The binder covered a mostly helical patch on an asparaginase/glutaminase C-terminal domain-containing protein from a Chloroflexota bacterium. Leucine, isoleucine and phenylalanine side chains formed the middle of this surface, with charged residues around the rim and a loop from the target's N-terminus along one side. All structures here were modelled, and every verdict on binding is a prediction from the computed interface, not a measurement.

Target sequence: MSNHDTLPRVDIVYAYGGSDRLLIDAVRENRSDGMVMSGFGSGTFPPIMLEAGSDSIKEGMAVVLASRSTAGRIVSTPKTSKLGFVVADNLHPQKARILLMLSLTLTSDVVVIQEFFDEF

Starting binder, 73 residues: MKKKKKKKLIKKILKAMLKFWKKNKDVKYFLIEFLAKYNEEFGKFYITDDPDFLEKMSDEELEEIAEEFLDEL

Computed backbone of the complex, before any changes:
């Protein structure tokens, strides 16, 4: 399906106060290859966004959790890990998007994608 | 230890960057930042006061630097 001679499509969705799932659902309905969800500076996300991201994962999308904070980190939790999220520890959302695009040219395996994010 | 696995993973991503960087400006900037981190982390090649020195290089010079790093992985 995905052509490794072209870059996969990866979209970024930012969390904000009062965030809902509208934009995440639109990315999923557009059938993007991946998505970066940019959380609060603490590395947390509105629960409704995590639910929408989980739905996207169930439909085969690679979803990365990132933070814009230079001091922030995304903490992997049992919940996010079990749902199949990749965590981009220190990478800002725009860098996480590029790394995810590159990773998706190499694999669709979320375990391997997480390994790329652990090293960058 | 994980050093051999880390180098293998980095090598794969660097090769992917080299495939797309001339066609995609975002990948080019990602490559430049990666090489700058490599230069700083390993104390290699390019001791300079200019934080933008890699951005001033030609595409040919950047490709040569990237391939030297790839060969050392």
């Amino acid at each position: 399906m995905s052509n490794h001679d072209t870059l996969p499509r990866v979209d970024i969705v930012y969390a904000y106060g009062g965030s809902d799932r509208l934009l995440i659902d639109a990315v999923r309905e557009n059938r993007s290859d991946g998505m970066v969800m940019s959380g609060f500076g603490s590395g947390t996300f509105p629960p409704i966004m995590l639910e929408a991201g989980s739905d996207s994962i169930k439909e085969g999308m690679a979803v990365v959790l990132a933070s814009r904070s230079t001091a922030g980190r995304i903490v992997s939790t049992p919940k996010t890990s079990k749902l199949g999220f990749v965590v981009a520890d220190n990478l800002h959302p725009q860098k996480a998007r590029i790394l995810l695009m590159l990773s998706l040219t190499l694999t669709s395996d979320v375990v391997v994608i997480q390994e790329f994010f652990d090293e960058f | 230890m994980k050093k051999k696995k880390k180098k293998k993973l980095i090598k794969k991503i660097l090769k992917a960057m080299l495939k797309f960087w001339k066609k995609n400006k975002d990948v080019k900037y990602f490559l430049i930042e990666f090489l700058a981190k490599y230069n700083e982390e390993f104390g290699k090649f390019y001791i300079t006061d200019d934080p933008d020195f890699l951005e001033k290089m030609s595409d040919e010079e950047l490709e040569e630097i990237a391939e030297e790093f790839l060969d050392e992985l």

The binder's first helix ran from the target's Glu115 and Glu119, across Phe116 and Leu102, to the loop at Asp5 to Leu7. Its second helix lay against the target's Lys95, Ile98, Leu99 and Phe120. A script made each variant by editing the parent, meaning the best binder up to that point.

## Variant 1

A16M/F20Q/F30Y ranked far lower than the starting design and yielded no reliable model of the complex. In the parent, binder Ala16 sat against target Leu102, Phe20 covered the N-terminal loop and Thr105, and Phe30 lay among Ile98, Leu99, Leu102 and Phe120. Extra bulk at position 16 or added polarity at either ring site may have disturbed this packing.

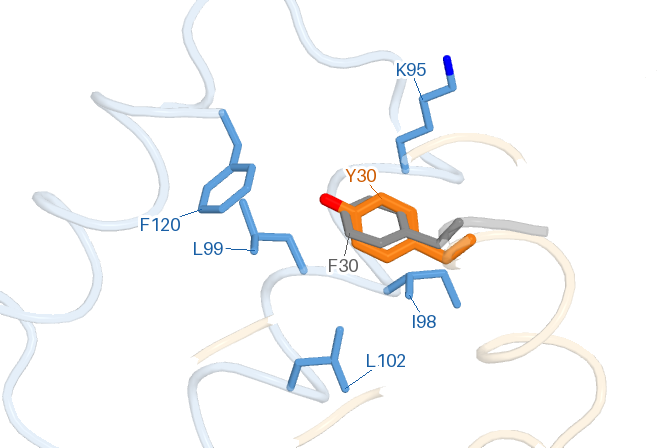
F30Y beside target Ile98, Leu99, Leu102 and Phe120, with the old side chain in gray, the new one in orange and target residues in blue. These views use one predicted model apiece and draw its polar contacts as dashes; some don't hold up in repeat predictions, and the text doesn't count them.

## Variant 2

A16I/K19H/F30P was predicted to bind far worse, and its placement on the target was uncertain. Binder Lys19 had formed a salt bridge with target Asp5, which a mostly neutral histidine would struggle to keep. Proline at 30 removed the ring and probably strained the second helix, while isoleucine may have crowded position 16.

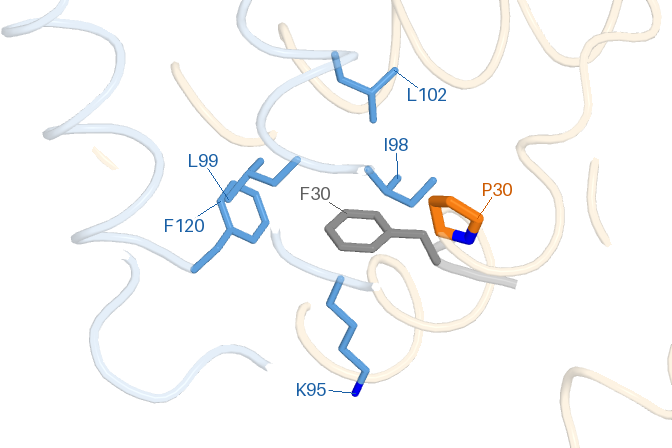
F30P with target Lys95, Ile98, Leu99 and Leu102.

## Variant 3

With L9K/F20M, the design ranked lower. Binder Lys9 kept the leucine's contacts with target Glu115, Phe116 and Glu119 and added a salt bridge to Glu119, although binder Lys5 lost its bridge to Glu115. Met20 reached only target Leu7, where the ring had also covered Asp5, Thr6 and Thr105. That reduced coverage seemed the likelier cost.

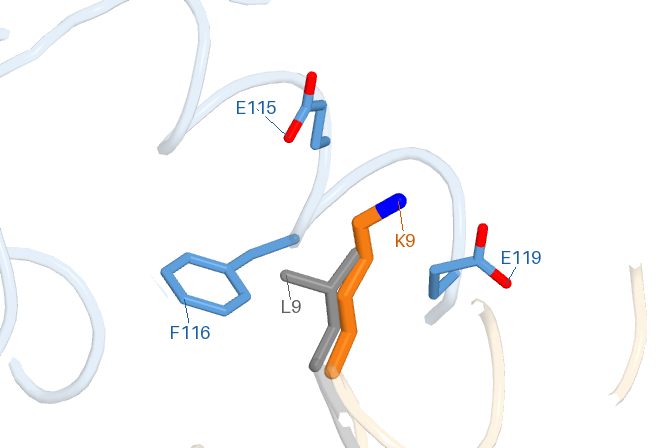
L9K near target Glu115, Phe116 and Glu119.

## Variant 4

K6R/L9R left the ranking about level, and the parent was retained. Both arginines preserved the earlier packing and formed salt bridges with target Glu119, but binder Lys5 again lost Glu115. Positive charge appeared tolerable along this acidic edge, perhaps exchanging one pairing for others without a net gain.

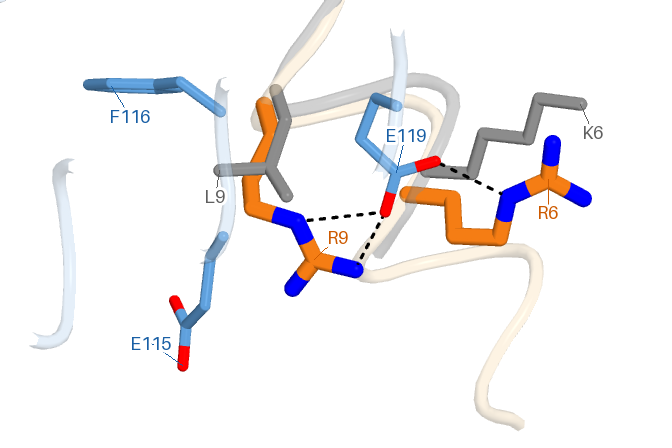
L9R and K6R with target Glu115, Phe116 and Glu119.

## Variant 5

K6R/I13G ranked higher and became the parent. Binder Arg6 added a salt bridge to target Glu119. Gly13 only grazed the target, whereas isoleucine had packed against Leu99, Leu102, Phe116 and Phe120.

Other contacts shifted too. Binder Ile10 met target Glu119, binder Lys37 hydrogen-bonded to that residue's backbone, and binder Met17 moved from target Leu102 to Phe120, while binder Asp26 lost its bridge to target Arg97. The helices may have settled differently, but the contacts did not clearly explain a gain despite the lost isoleucine.

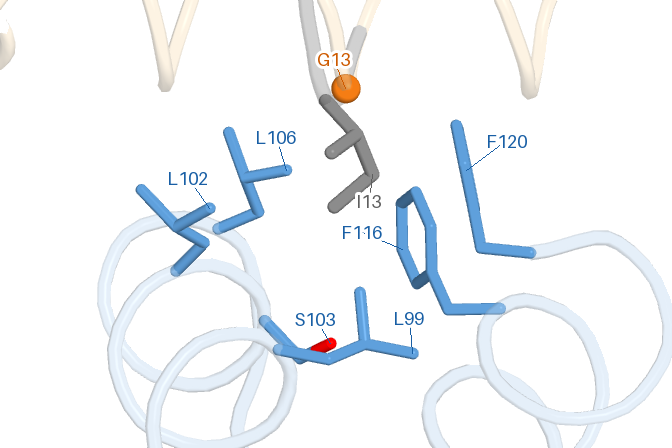
I13G among target Leu99, Leu102, Phe116 and Phe120.

## Variant 6

Predicted binding was far worse for I10R/K19H/V27L, which had no dependable pose. Binder Ile10 had rested on target Glu119, Lys19 had held Asp5 and the backbone of His4, and Val27 had only brushed Leu7, Ile98 and Leu102. Losing the lysine's polar links could have mattered, as could fitting larger side chains at 10 and 27.

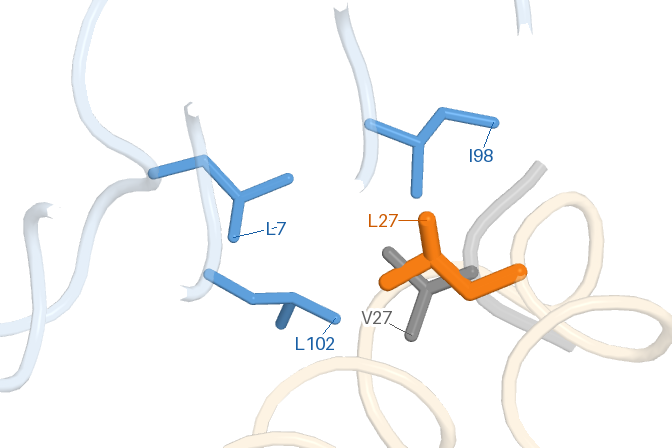
V27L near target Leu7, Ile98 and Leu102.

## Variant 7

L9F/F34Y/K37D ranked far below the parent. Binder Phe9 kept target Phe116 but lost both glutamates, while Tyr34 stayed on Phe120. Asp37 gave up the lysine's hydrogen bond to the backbone of target Glu119, and binder Tyr38 lost its own bond to that residue. A weaker hold on the acidic edge plausibly contributed.

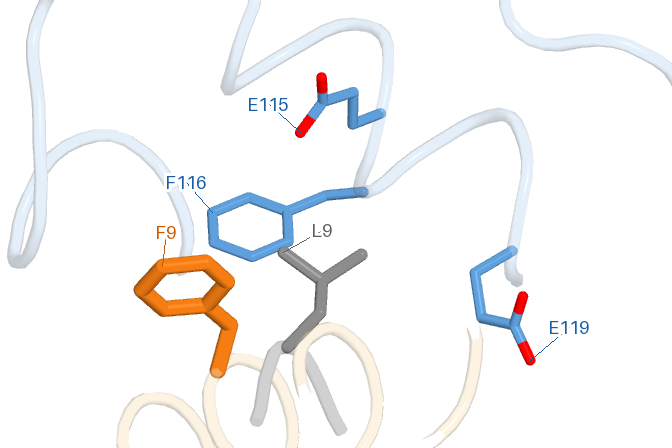
L9F against target Glu115, Phe116 and Glu119.

## Variant 8

K5R/N24S/F30I also fell far lower in the ranking. Binder Arg5 preserved the bridge to target Glu115, but Ser24 lost the asparagine's contact with Leu7. Ile30 kept target Ile98 and touched Lys95 and Phe120, giving up Leu99 and Leu102. Binder Ala16 also left Leu102, suggesting looser packing over the hydrophobic center.

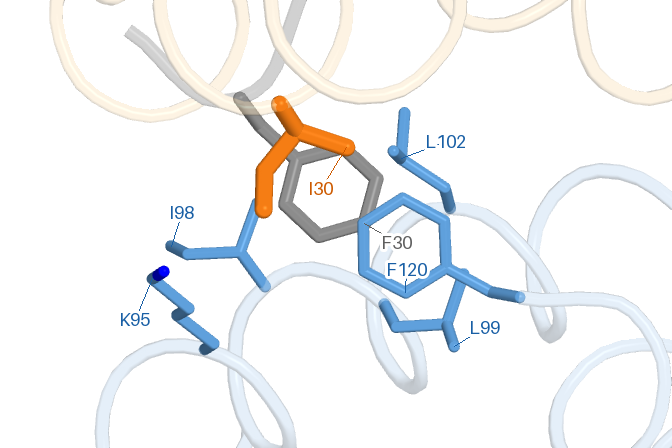
F30I with target Lys95, Ile98, Leu99, Leu102 and Phe120.

## Variant 9

K5R/A16Q was predicted to bind worse. Binder position 5 kept its salt bridge to target Glu115. Alanine at 16 had packed against target Leu102 and Leu106, whereas glutamine retained Leu106, lost Leu102 and hydrogen-bonded to Thr105. The new bond apparently did not repay the loss of close nonpolar packing.

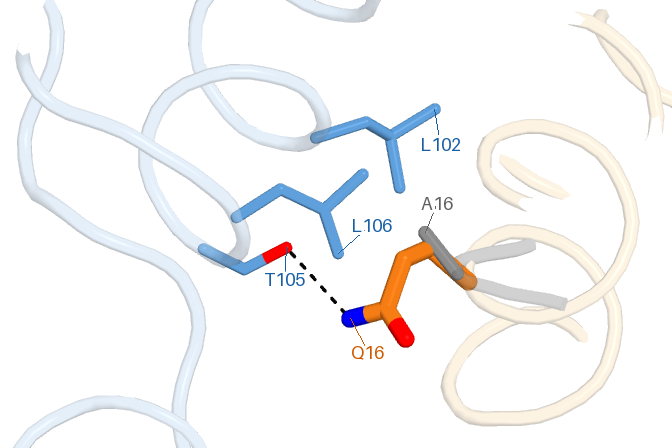
A16Q beside target Leu102, Thr105 and Leu106.

## Variant 10

K12M/G13I/F34I ranked higher and was carried forward, along with the inherited Arg6. Restored binder Ile13 again filled the space among target Leu99, Leu102, Phe116 and Phe120. Met12 kept the lysine's contact with target Phe116, now with an uncharged side chain, and Ile34 took over the packing on Phe120.

Binder Ile10 also reached target Phe120, Met17 returned from Phe120 to Leu102, and Glu33 packed against Lys95. Fuller coverage of the hydrophobic center was a reasonable explanation, though no edit was tested alone.

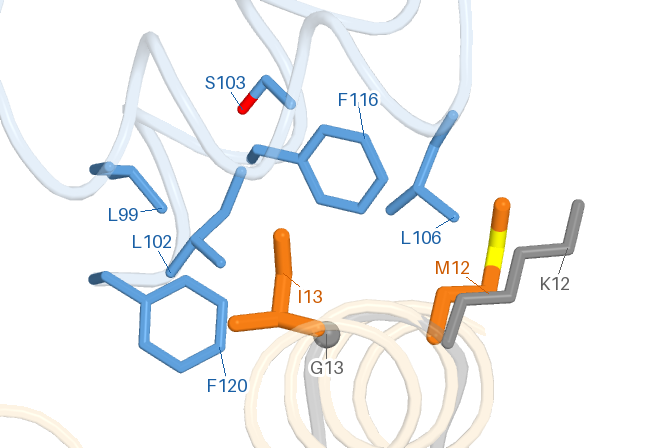
G13I and K12M with target Leu99, Leu102, Phe116 and Phe120.

## Variant 11

A16Q/F20H/E41K ranked far lower than the new parent, with no trustworthy pose. Binder Glu41 had made no lasting contact with the target. The other edits put polar groups where Ala16 had met target Leu102 and Leu106 and where Phe20 had covered the loop, making them the more likely causes.

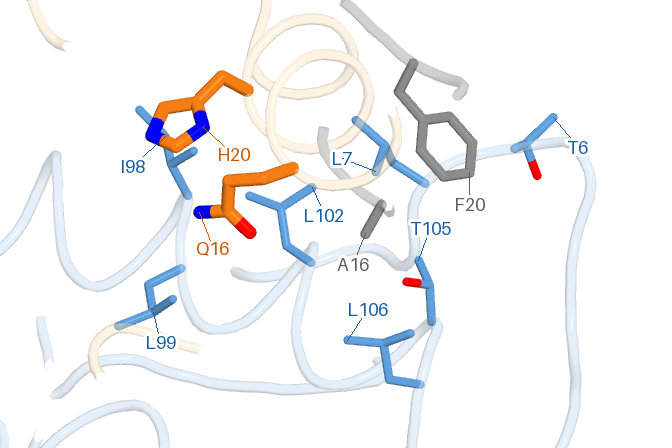
F20H and A16Q, overlaid on the parent's pose, near target Leu7, Leu102, Thr105 and Leu106.

## Variant 12

The prediction for A16Q/K37R was worse binding. Binder Gln16 again traded target Leu102 for a hydrogen bond to Thr105, while position 37 was only marginally in touch with the target before and after. Seeing the same trade and a similar decline as in variant 9 pointed toward the glutamine.

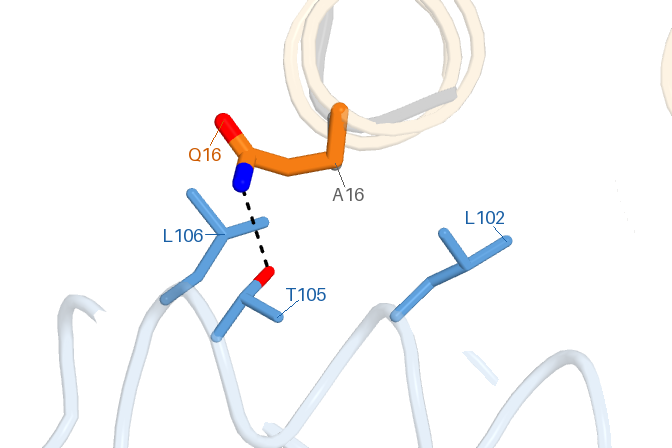
A16Q with target Leu102, Thr105 and Leu106.

## Variant 13

L14A/F20H ranked far lower and could not be placed with confidence. Binder Leu14 had no consistent target contact, though it may have supported the binder's own fold. Histidine kept a ring at 20, but a smaller, more polar one that probably matched target Leu7 and its neighbors less well.

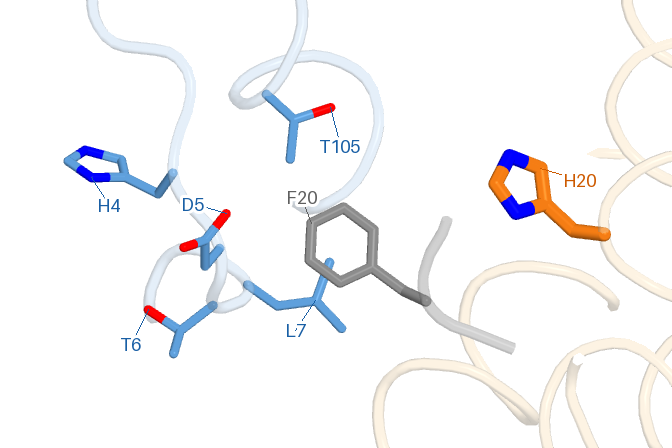
F20H, overlaid on the parent's pose, beside target Asp5, Thr6, Leu7 and Thr105.

## Variant 14

I10P/I13Y/K37V was predicted to bind far worse, again without a settled pose. Binder Ile10 had packed on target Glu119 and Phe120, and proline there risked distorting the first helix. Tyrosine may have overfilled the hydrophobic site of Ile13, whereas Lys37 had little contact to lose.

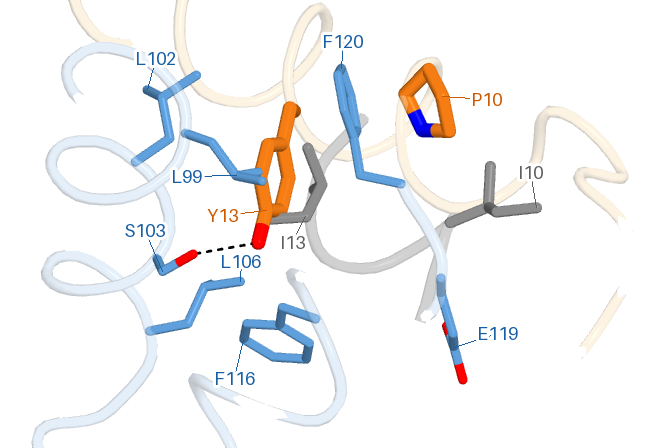
I13Y and I10P near target Leu102, Phe116, Glu119 and Phe120.

## Variant 15

For I10T/F20L, the ranking was far lower and the binding geometry unresolved. Threonine offered less nonpolar surface to target Phe120 than binder Ile10 had. Leucine remained hydrophobic but lacked the broad face of Phe20, suggesting that shape also mattered over the target's loop.

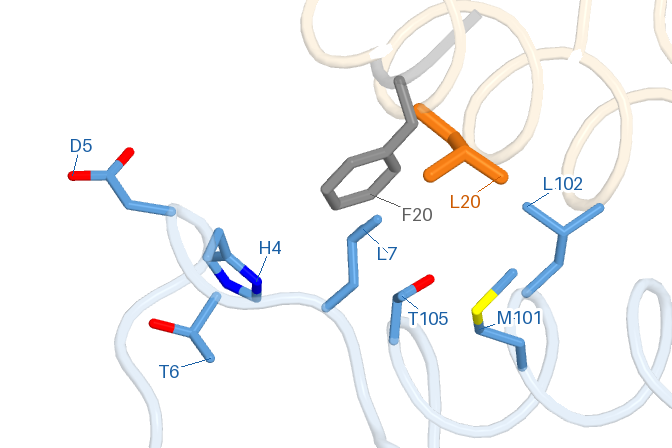
F20L with target Asp5, Thr6, Leu7 and Thr105.

## Variant 16

A16V/F30L ranked below the parent. Binder Val16 kept target Leu102 and Leu106 and added Thr105, which binder Phe20 lost. Leu30 held only target Ile98, letting go of Leu99 and Leu102. As with isoleucine at this position, an aliphatic side chain seemed unable to match the ring's reach.

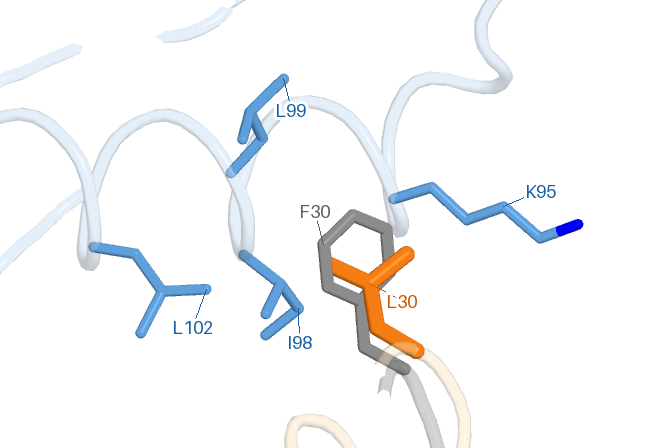
F30L beside target Ile98, Leu99 and Leu102.

## Variant 17

L9V/I13V/F20V was predicted to bind far worse. Binder Val9 stayed on target Phe116 but shifted from Glu115 to Glu119, Val13 lost Leu102 and Phe116, and Val20 retained only Leu7. Binder Arg6 exchanged its salt bridge to target Glu119 for a backbone hydrogen bond, and Ile10 lost its contacts. A regained bridge from binder Asp26 to target Arg97 evidently did not offset the thinner packing.

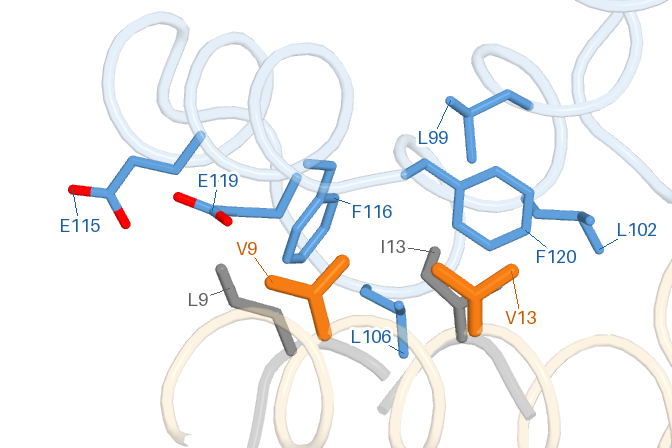
I13V and L9V with target Leu99, Leu102, Phe116 and Phe120.

## Variant 18

L9E/N24T/I34L ranked far lower. Replacing binder Leu9 with glutamate put negative charge close to target Glu115 and Glu119, where repulsion was likely. Thr24 only skimmed target Leu7, and although Leu34 stayed on Phe120, binder Tyr38 lost both Phe120 and its hydrogen bond to Glu119.

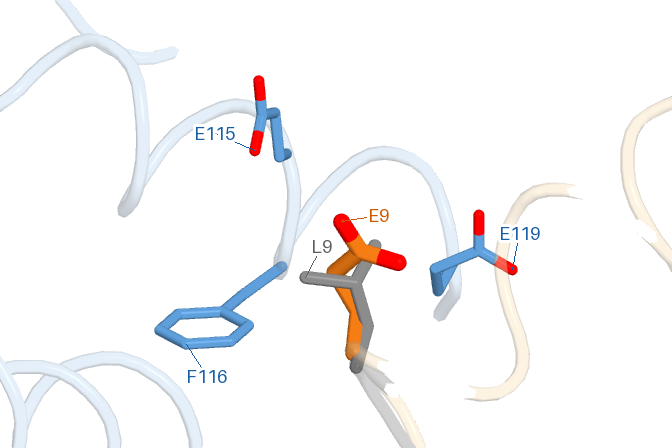
L9E next to target Glu115, Phe116 and Glu119.

## The resulting design

Variant 10 was the best overall. It differed from the start by K6R/K12M/F34I and was predicted to bind far better, with a confidently modelled interface.

Final binder: MKKKKRKKLIKMILKAMLKFWKKNKDVKYFLIEILAKYNEEFGKFYITDDPDFLEKMSDEELEEIAEEFLDEL

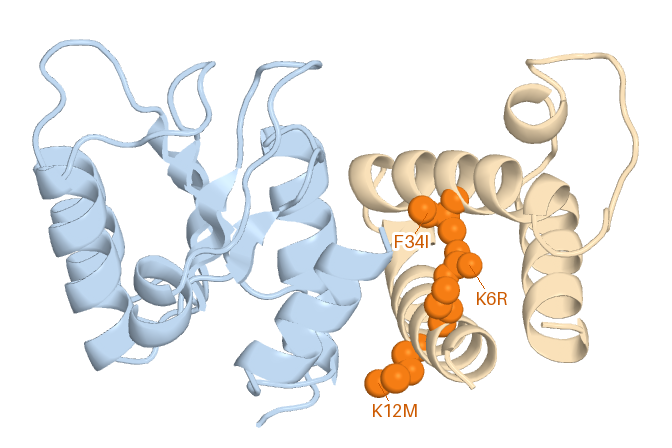
The whole final complex, with the target in pale blue, the binder in pale orange and side chains that differ from the start as orange spheres.

## What the predictions favored

The predictions favored nonpolar coverage of the target's center. Binder Phe30 spanned target Ile98, Leu99 and Leu102, while Phe20 covered the N-terminal loop and Thr105. Every variant replacing either ring ranked lower, though always alongside other edits, and the same held for enlarging Ala16 beside target Leu102 and Leu106. Binder Ile13 filled the central site in the best design, although glycine there had also appeared in an improved variant. Binder Ile10, Met12, Met17 and Ile34 completed the packing on target Leu102, Phe116 and Phe120.

At the rim, the favored design paired binder Lys5 with target Glu115, Arg6 and Tyr38 with Glu119, and Glu33 with Lys95. Position 9 accommodated leucine or arginine, but extra salt bridges did not guarantee a better prediction. The results argued against negative charge near the target's glutamates, proline within the binder's helices, smaller or more polar replacements for Phe20 and Phe30, and giving up central packing for a hydrogen bond.